# Design review: an antibody Fv against the antitoxin PezA

Target, the bacterial antitoxin PezA: MAKGIENRARSPPAVFDFATSQIQKHGGTKMYYDLIESGKRIKALRKEHGLTQEQLAEQLGVAANTIARIETGNRGISIDLAIELVVRFETTLDYIFLGRE

Starting Fv: VH: QVQLQQSGPRLVRPSQTLSLTCAISGDSISSDLVTWSWIRQSPSRGLEWLGRTYVLYGWYNDYAVSVKSRITVNPDTSRNQFTLQLNSVTPEDTALYYCARFEFTRTSSGKERIEYWGQGTLVTVSS VL: QSALTQPASVSGSPGQSITISCTGTSSNIGNSNYVNWYQQHPDKAPKVLLYEVSKRPSGVSSRFSGSKSGNTASLTISGLQAEDQADYHCSSRDSNNLWVFGGGTKLTVL

In silico complex, binder last:
Amino acid sequence: MAKGIENRARSPPAVFDFATSQIQKHGGTKMYYDLIESGKRIKALRKEHGLTQEQLAEQLGVAANTIARIETGNRGISIDLAIELVVRFETTLDYIFLGRE
Amino acid sequence: QVQLQQSGPRLVRPSQTLSLTCAISGDSISSDLVTWSWIRQSPSRGLEWLGRTYVLYGWYNDYAVSVKSRITVNPDTSRNQFTLQLNSVTPEDTALYYCARFEFTRTSSGKERIEYWGQGTLVTVSS
Amino acid sequence: QSALTQPASVSGSPGQSITISCTGTSSNIGNSNYVNWYQQHPDKAPKVLLYEVSKRPSGVSSRFSGSKSGNTASLTISGLQAEDQADYHCSSRDSNNLWVFGGGTKLTVL
């Protein structure tokens, strides 16, 4: 079990202020980290792999409420934890953070 | 076109190491979002996935529980190939061995799932 | 032996529809969307027929369809033809994201 970990993530995502951004349209090819949408993608990935929040938390070494908060967007996922999801779910950091396929 | 060409001995003595090579053409072993697997097939067990290697943030391996104490799958980037080593073989390891290229289950294969398999190598383990 | 249970053999006449079952557990078929079906003719490598339960790759006939209910996935071949005579295998990812296979089903076209 010698896993090499190289960080493919961009810079840590900016916190999105919902009240400030209510009306603004983000232009063209810009991508934003939206904690709520990212959390929905993580929830969908977990369900696609037949895992409960408790089971995923156990596999990742975190508390179950940490998974619950990430999935609702009440907490951002750390870069290290996101990398573990990429490997576990065979996905990408771009998908997890930005929804880019 | 991606092609996988297998090579290696077809007869192995019990307790020895089974070694097979899968040469890749039309793609790179370092390609993103794909994995390089070994699968075997026998009348008694059918198809059995053994393990894989792939590169993402480094080289990763995953191995089936049934063989993980005896198996190694190694990439060889300079020759664009990967190998299977299965240690301490017994006659139960007699099988038709395949290498295969699989895409990540959740990524850019969204329009099309494409799998490439080698031609197969029948390996007999006997005295 | 095999993690997934398939009938050993099934037969049908040209033009009929047949169904091959693949039964696992909640740790694989029951909770995974990643169920594949393979067709294998003699002396050939398996070829993917269906992936993600029911999706067909380009070049696979719409006569092949798939579904799943509970812990059982099903492959249905409609309008059976002589060239459909082959071995059919199912596979699934499990909760540890490893692949598991069925024992295979020999289809005989009468």

## The site

The Fv was modelled against two stretches of PezA, one around L45 to G50 and the other from I83 to Y95, each including helix and loop. Binder residues are marked HC (heavy chain) or LC (light chain) and numbered sequentially along each chain. Unmarked residues belong to PezA.

In the starting design, E90 formed salt bridges with HC R52 and LC R93, lay against HC F104 and shared a backbone hydrogen bond with HC T105. HC R106 reached across L45, T91 and Y95 to pair with E48, which also hydrogen-bonded to LC Y34. HC Y57 and HC Y60 covered I83 and V87, and LC N97 hydrogen-bonded to the backbone of R88.

All structures and effects on binding described here were computed, not measured. Each mutant was built on the running best and compared with it.

## The residues facing E90 and E48

Combining HC F104N with HC R106S gave a large predicted loss. The phenylalanine had rested against E90, and the arginine had supplied both a long nonpolar stem and a charge to match E48. Short polar side chains probably could not replace them, but the mutant could not be placed reliably on PezA, and neither change was tested alone.

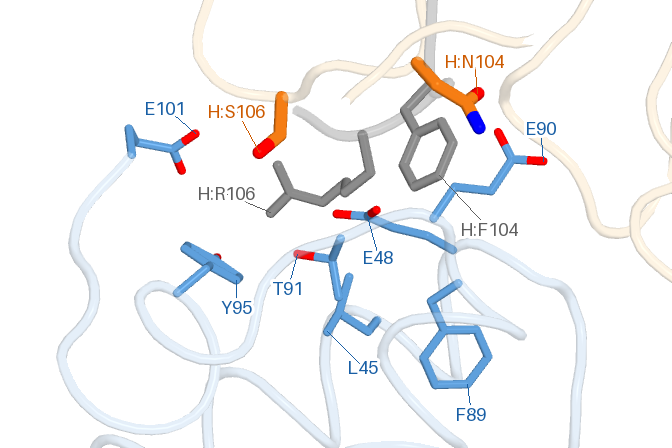
HC R106S and HC F104N laid onto the earlier pose, with old side chains in gray, new ones in orange, and target L45, E48, F89, E90, T91, Y95 and E101 in blue. Only one of the repeated predictions is pictured each time, with dashes for its possible hydrogen bonds; the discussion ignores those that don't recur across predictions.

HC R52F with LC N33D also produced a large predicted loss, and no dependable pose emerged. Phenylalanine cannot form the arginine's salt bridge to E90, while aspartate put a negative charge at a position that had grazed E48. Either could have suited this acidic surface poorly.

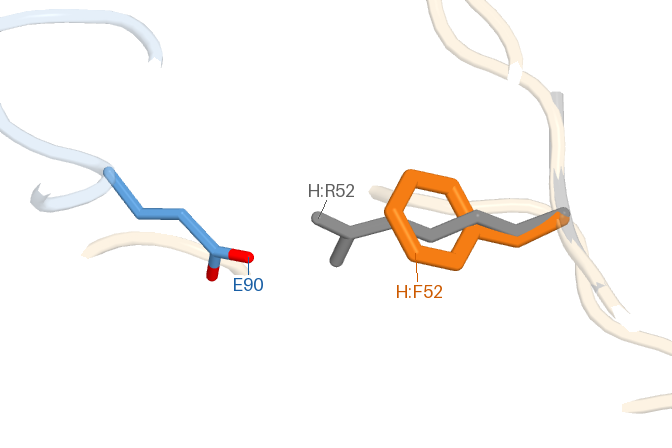
HC R52F laid onto the earlier pose, with target E90.

## CDR-L1 beside E48 and H49

LC N33Y left predicted binding essentially unchanged. Where the asparagine had only brushed E48, the tyrosine lay against it and formed a backbone-to-backbone hydrogen bond, and HC L56 picked up contact with V87. The added contacts brought no clear benefit, so the starting design remained the running best.

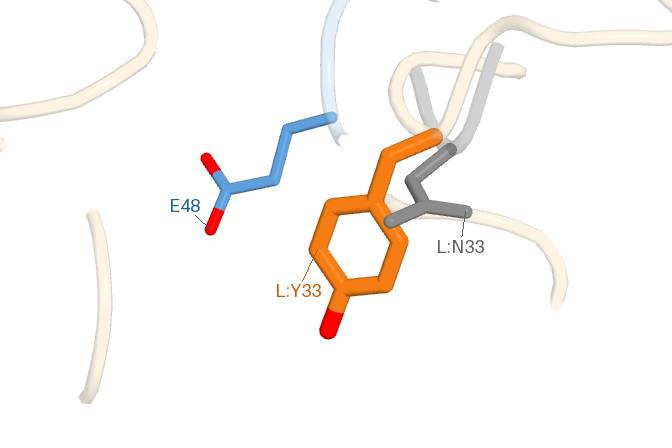
LC N33Y beside target E48.

LC S32H brought a predicted gain and became the running best. Serine had scarcely reached E48, whereas histidine settled against it. The larger ring plausibly filled space that the small side chain had left open.

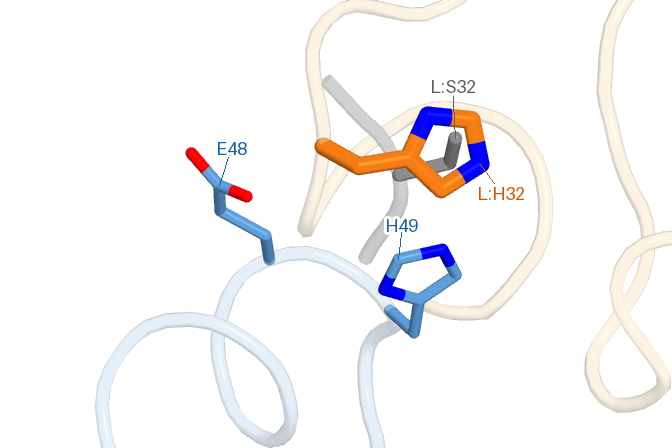
LC S32H with target E48 and H49.

Adding LC G30E and LC N33Y together yielded a large predicted gain, and both were carried forward. The tyrosine again lay against E48 and bonded to its backbone, while LC position 30 had no steady target contact before or after. LC H32 moved from E48 to H49, and LC N97 lost a hydrogen bond to H49. Since LC N33Y had been neutral in the starting design, the gain may have come from the glutamate or from the way these neighbours shaped the loop together with the histidine.

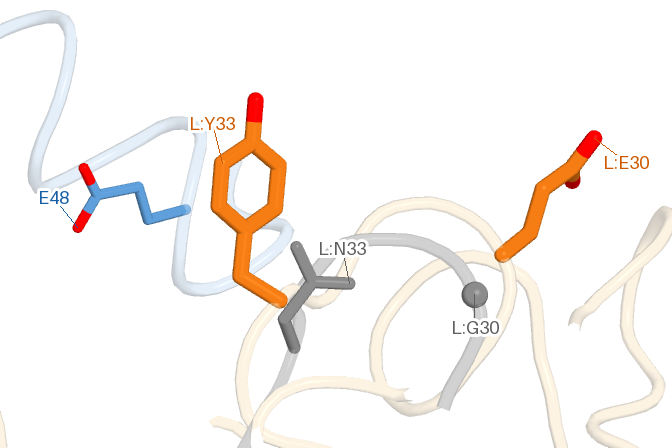
LC N33Y and LC G30E with target E48.

## The surroundings of E90 and the flank of CDR-H3

HC R52S paired with LC N96D caused a large predicted loss. Serine gave up the salt bridge to E90, and HC T105 lost a hydrogen bond to the backbone of F89. LC position 96, formerly in glancing contact with Q59 and R88, gained a hydrogen bond to Q59. Both mutants that removed HC R52 fared badly, suggesting that its charge pairing mattered, although each carried a second change.

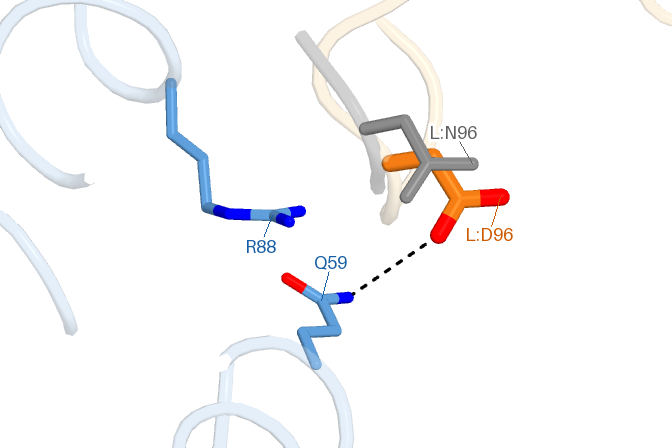
LC N96D with target Q59 and R88, the old binder laid onto the new pose.

HC R113Q made no appreciable difference to the prediction and was not kept. Neither side chain held a steady contact with PezA, so this positive charge appeared dispensable.

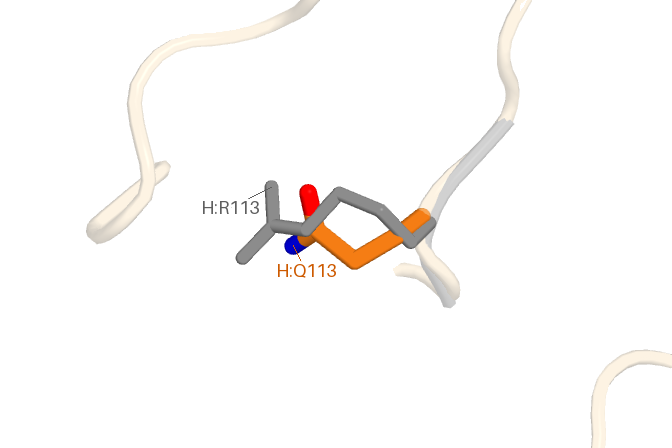
HC R113Q, the old binder laid onto the new pose, with no target residue near enough to draw.

## The aromatic contacts at V87, E48 and E90

With HC Y60I and LC Y33K, predicted binding stayed level, and the running best stood. Isoleucine only skimmed V87, which the tyrosine had covered, and HC L33 lost contact with T92. The lysine preserved both the packing and the backbone bond at E48. A main-chain bond needs no aromatic ring, which may explain that tolerance.

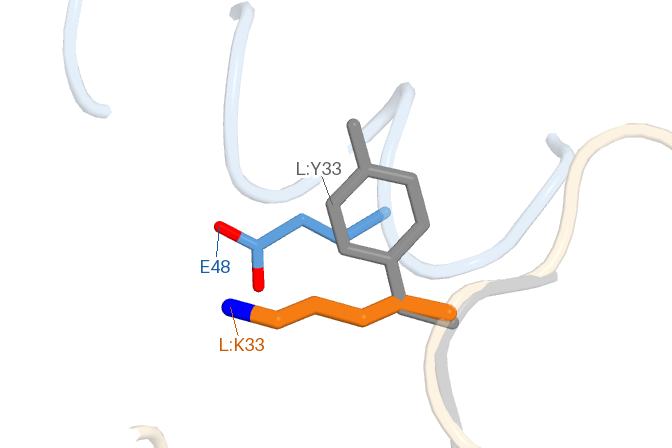
LC Y33K beside target E48.

LC Y34S was likewise neutral in the prediction and was set aside. Serine lost the hydrogen bond to E48 and the contact with H49. HC R106 also came away from T91 and Y95, and HC T105 from the F89 backbone. A new backbone bond between LC N31 and G50 may have compensated, but the contacts do not fully explain why so little changed.

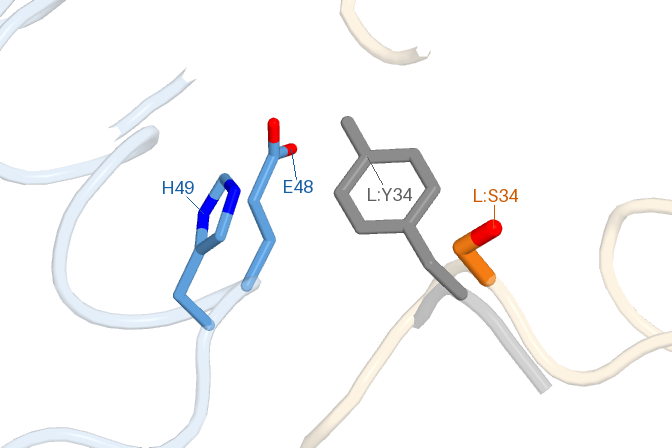
LC Y34S with target E48 and H49.

HC Y54V with HC F104K led to a large predicted loss. Valine gave up a marginal contact with V87, and lysine still lay against E90, but the pose shifted. Although LC N31 gained contact with G50, HC L33 left T92, HC Y57 left I83, and HC R106 lost its backbone bond to E90. Lysine formed no salt bridge with the neighbouring glutamate. Taken with the earlier HC F104N mutant, this suggests that the ring helped seat CDR-H3, though neither substitution was isolated.

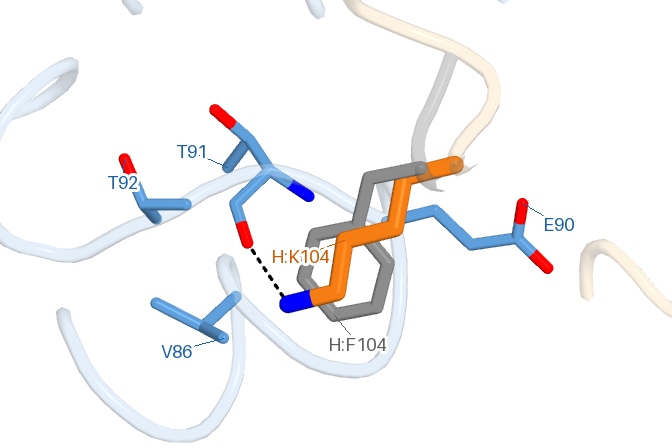
HC F104K with target V86, E90, T91 and T92, the old binder laid onto the new pose.

## The light chain along E48, G50 and Q59

For LC S95N the prediction was about even, and the change was dropped. Asparagine retained the backbone hydrogen bond to Q59 and added contact with L51, while LC N96 bonded to R88. Such polar contacts may only repay the cost of displacing water.

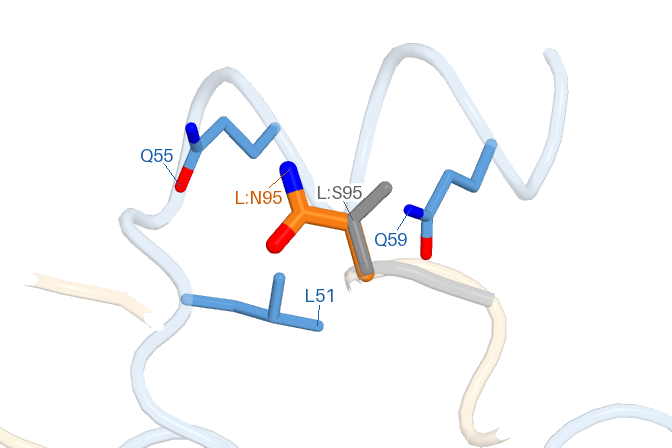
LC S95N with target L51, Q55 and Q59, the old binder laid onto the new pose.

HC E112R and LC N31D together delivered a predicted gain and entered the running best. LC position 31 went from lightly touching K47, E48 and G50 to sharing a backbone-to-backbone bond with G50. HC position 112 had no steady target contact in either form, but its neighbour HC K111 gained a salt bridge to E101, while HC T105 lost its bond to F89. Reversing the charge may have helped CDR-H3 approach E101, although the credit cannot be divided between the changes.

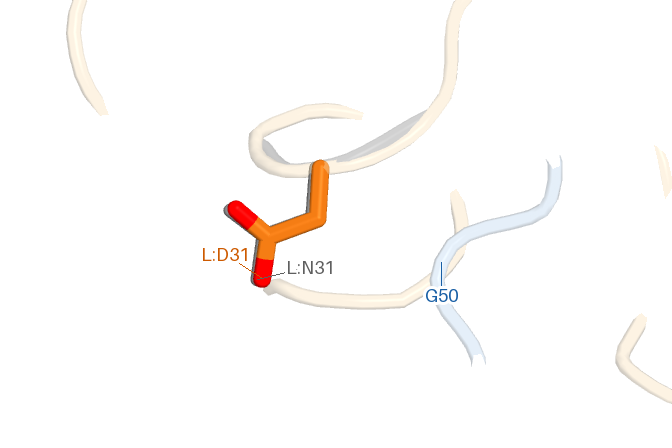
LC N31D beside target G50.

LC Y33F registered neither a predicted gain nor a loss, so the tyrosine stayed. Phenylalanine made the same packing and backbone contacts with E48, implying that the hydroxyl contributed little.

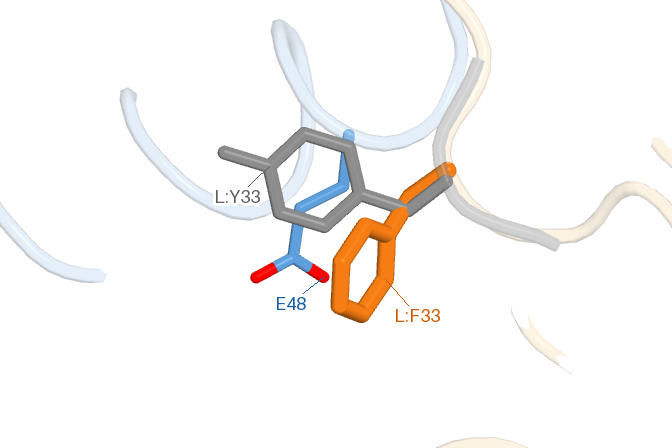
LC Y33F beside target E48.

## The contacts at R88, E90 and H49

HC T105S plus LC N97D resulted in a large predicted loss. The threonine's backbone bond to E90 and the asparagine's bond to the R88 backbone both disappeared, and the Fv adopted a different pose. There the serine grazed E84, while the aspartate bonded to S78 and sat near the like charge of D80. Aspartate lacks the hydrogen-bond donor of asparagine's amide, which may have helped dislodge the original arrangement.

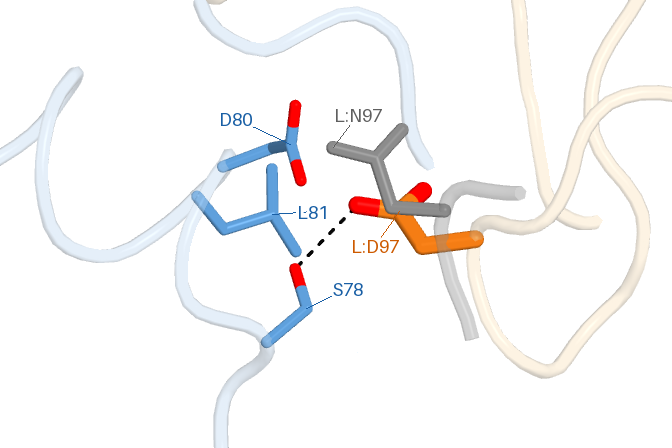
LC N97D with target S78, D80 and L81, the old binder laid onto the new pose.

LC Y33V with LC Y34W showed a large predicted loss as well. Tryptophan stayed against E48 and H49, hydrogen-bonding to H49 and the E48 backbone. Valine, however, lost the backbone bond to E48 and hardly reached that residue. LC D31 also lost its bond to G50, and HC F104 its contact with T91. The β-branched valine, the bulky tryptophan or both may have distorted a loop that had accepted other substitutions at these positions.

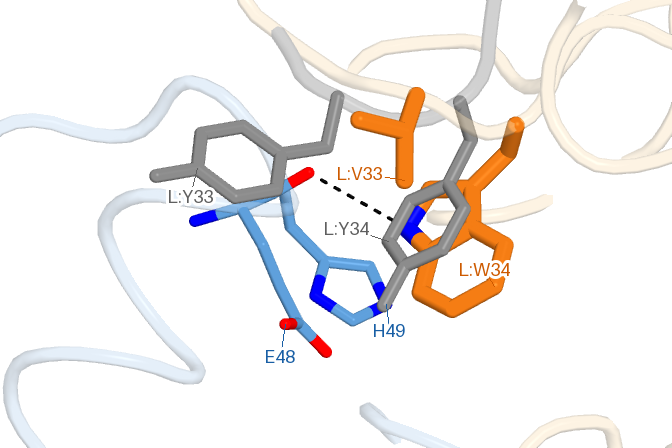
LC Y34W and LC Y33V with target E48 and H49.

On its own, LC N97E gave a predicted loss. The bond to the R88 backbone was gone, and in a different pose the glutamate bonded to S78 and lay against D80 and L81. This single change supports the inference that the neutral amide helped hold the Fv in register.

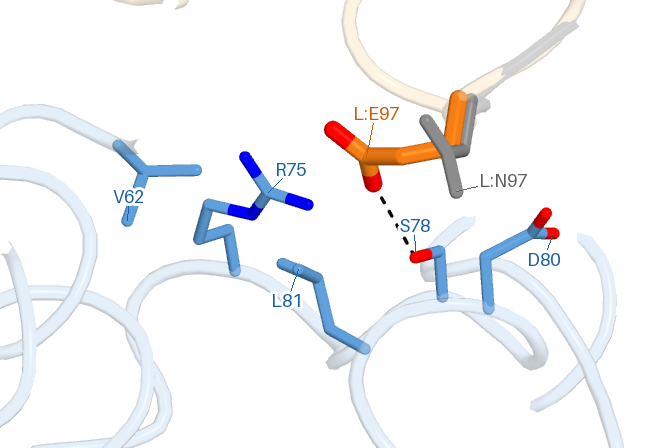
LC N97E with target V62, R75, S78, D80 and L81, the old binder laid onto the new pose.

HC E103P came out as a predicted loss. Both residues made only faint contact with E90, and the differences lay elsewhere. HC F104 left T91, HC L33 left T92, and the salt bridge from HC K111 to E101 broke. New contacts from HC L56 to V86 and V87, and from HC Y57 to L93, did not make up for this. Proline's constrained backbone probably altered the shape of CDR-H3.

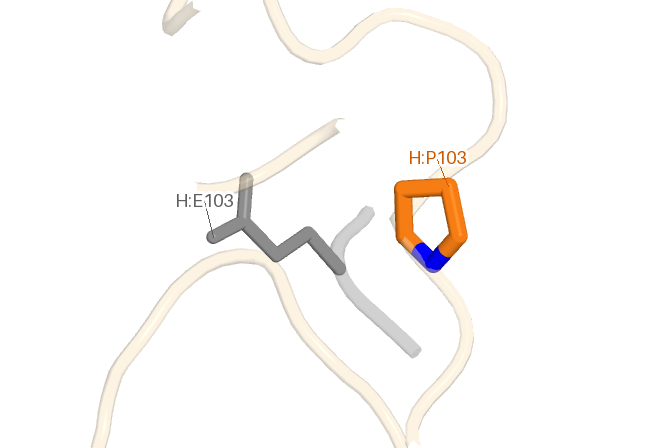
HC E103P, with no target residue near enough to draw.

HC T105V combined with LC N97S incurred a large predicted loss. Their bonds to E90 and R88 vanished in another changed pose, with valine against D80 and E84 and serine against D80. Valine lacks threonine's hydroxyl, and serine has less reach than asparagine, so either could have contributed. Every replacement of LC N97 was accompanied by a different pose.

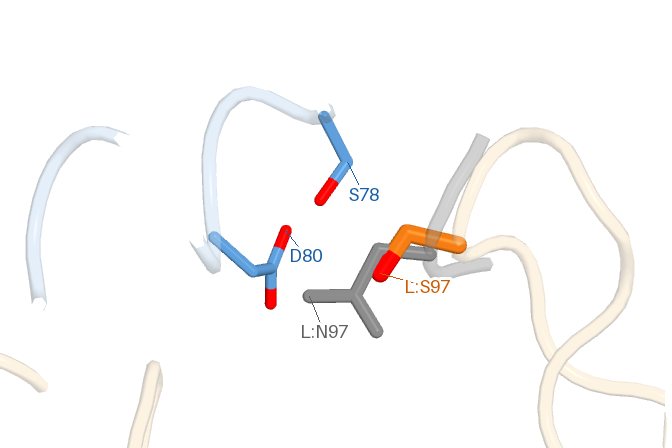
LC N97S with target S78 and D80, the old binder laid onto the new pose.

## The whole interface

The best design carried HC E112R, LC G30E, LC N31D, LC S32H and LC N33Y. It showed a large predicted gain over the start, with a confidently modelled interface.

Final Fv: VH: QVQLQQSGPRLVRPSQTLSLTCAISGDSISSDLVTWSWIRQSPSRGLEWLGRTYVLYGWYNDYAVSVKSRITVNPDTSRNQFTLQLNSVTPEDTALYYCARFEFTRTSSGKRRIEYWGQGTLVTVSS VL: QSALTQPASVSGSPGQSITISCTGTSSNIEDHYYVNWYQQHPDKAPKVLLYEVSKRPSGVSSRFSGSKSGNTASLTISGLQAEDQADYHCSSRDSNNLWVFGGGTKLTVL

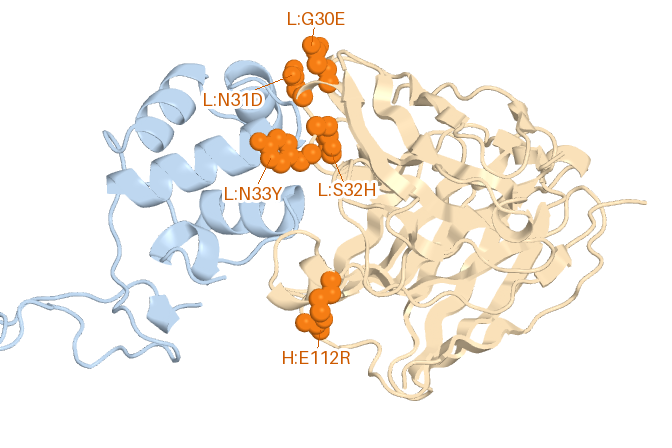
The final complex, with PezA in pale blue, the Fv in pale orange and side chains that differ from the start as orange spheres.

The predictions favored keeping the arrangement around E90: positive partners at HC R52 and LC R93, an aromatic ring at HC F104, and the backbone bond from HC T105. Beside these, the long cationic HC R106 spanned L45, T91 and Y95 and paired with E48 and E101, with HC K111 also meeting E101. This reading rests on contacts and paired changes, and LC R93 and HC K111 were never varied. The evidence was more direct for keeping asparagine at LC position 97, facing the R88 backbone.

Every predicted gain involved CDR-L1. The favored loop placed LC H32 against H49 and made backbone bonds to E48 and G50, with acidic residues at LC positions 30 and 31 whose separate effects remained unresolved. Tyrosine, phenylalanine or lysine served at LC position 33, and LC position 34 tolerated serine. The predictions argued against pairing valine with tryptophan at those two positions, placing proline at HC position 103, replacing LC N97, or giving up the charged and aromatic partners of E90, even where new contacts appeared elsewhere.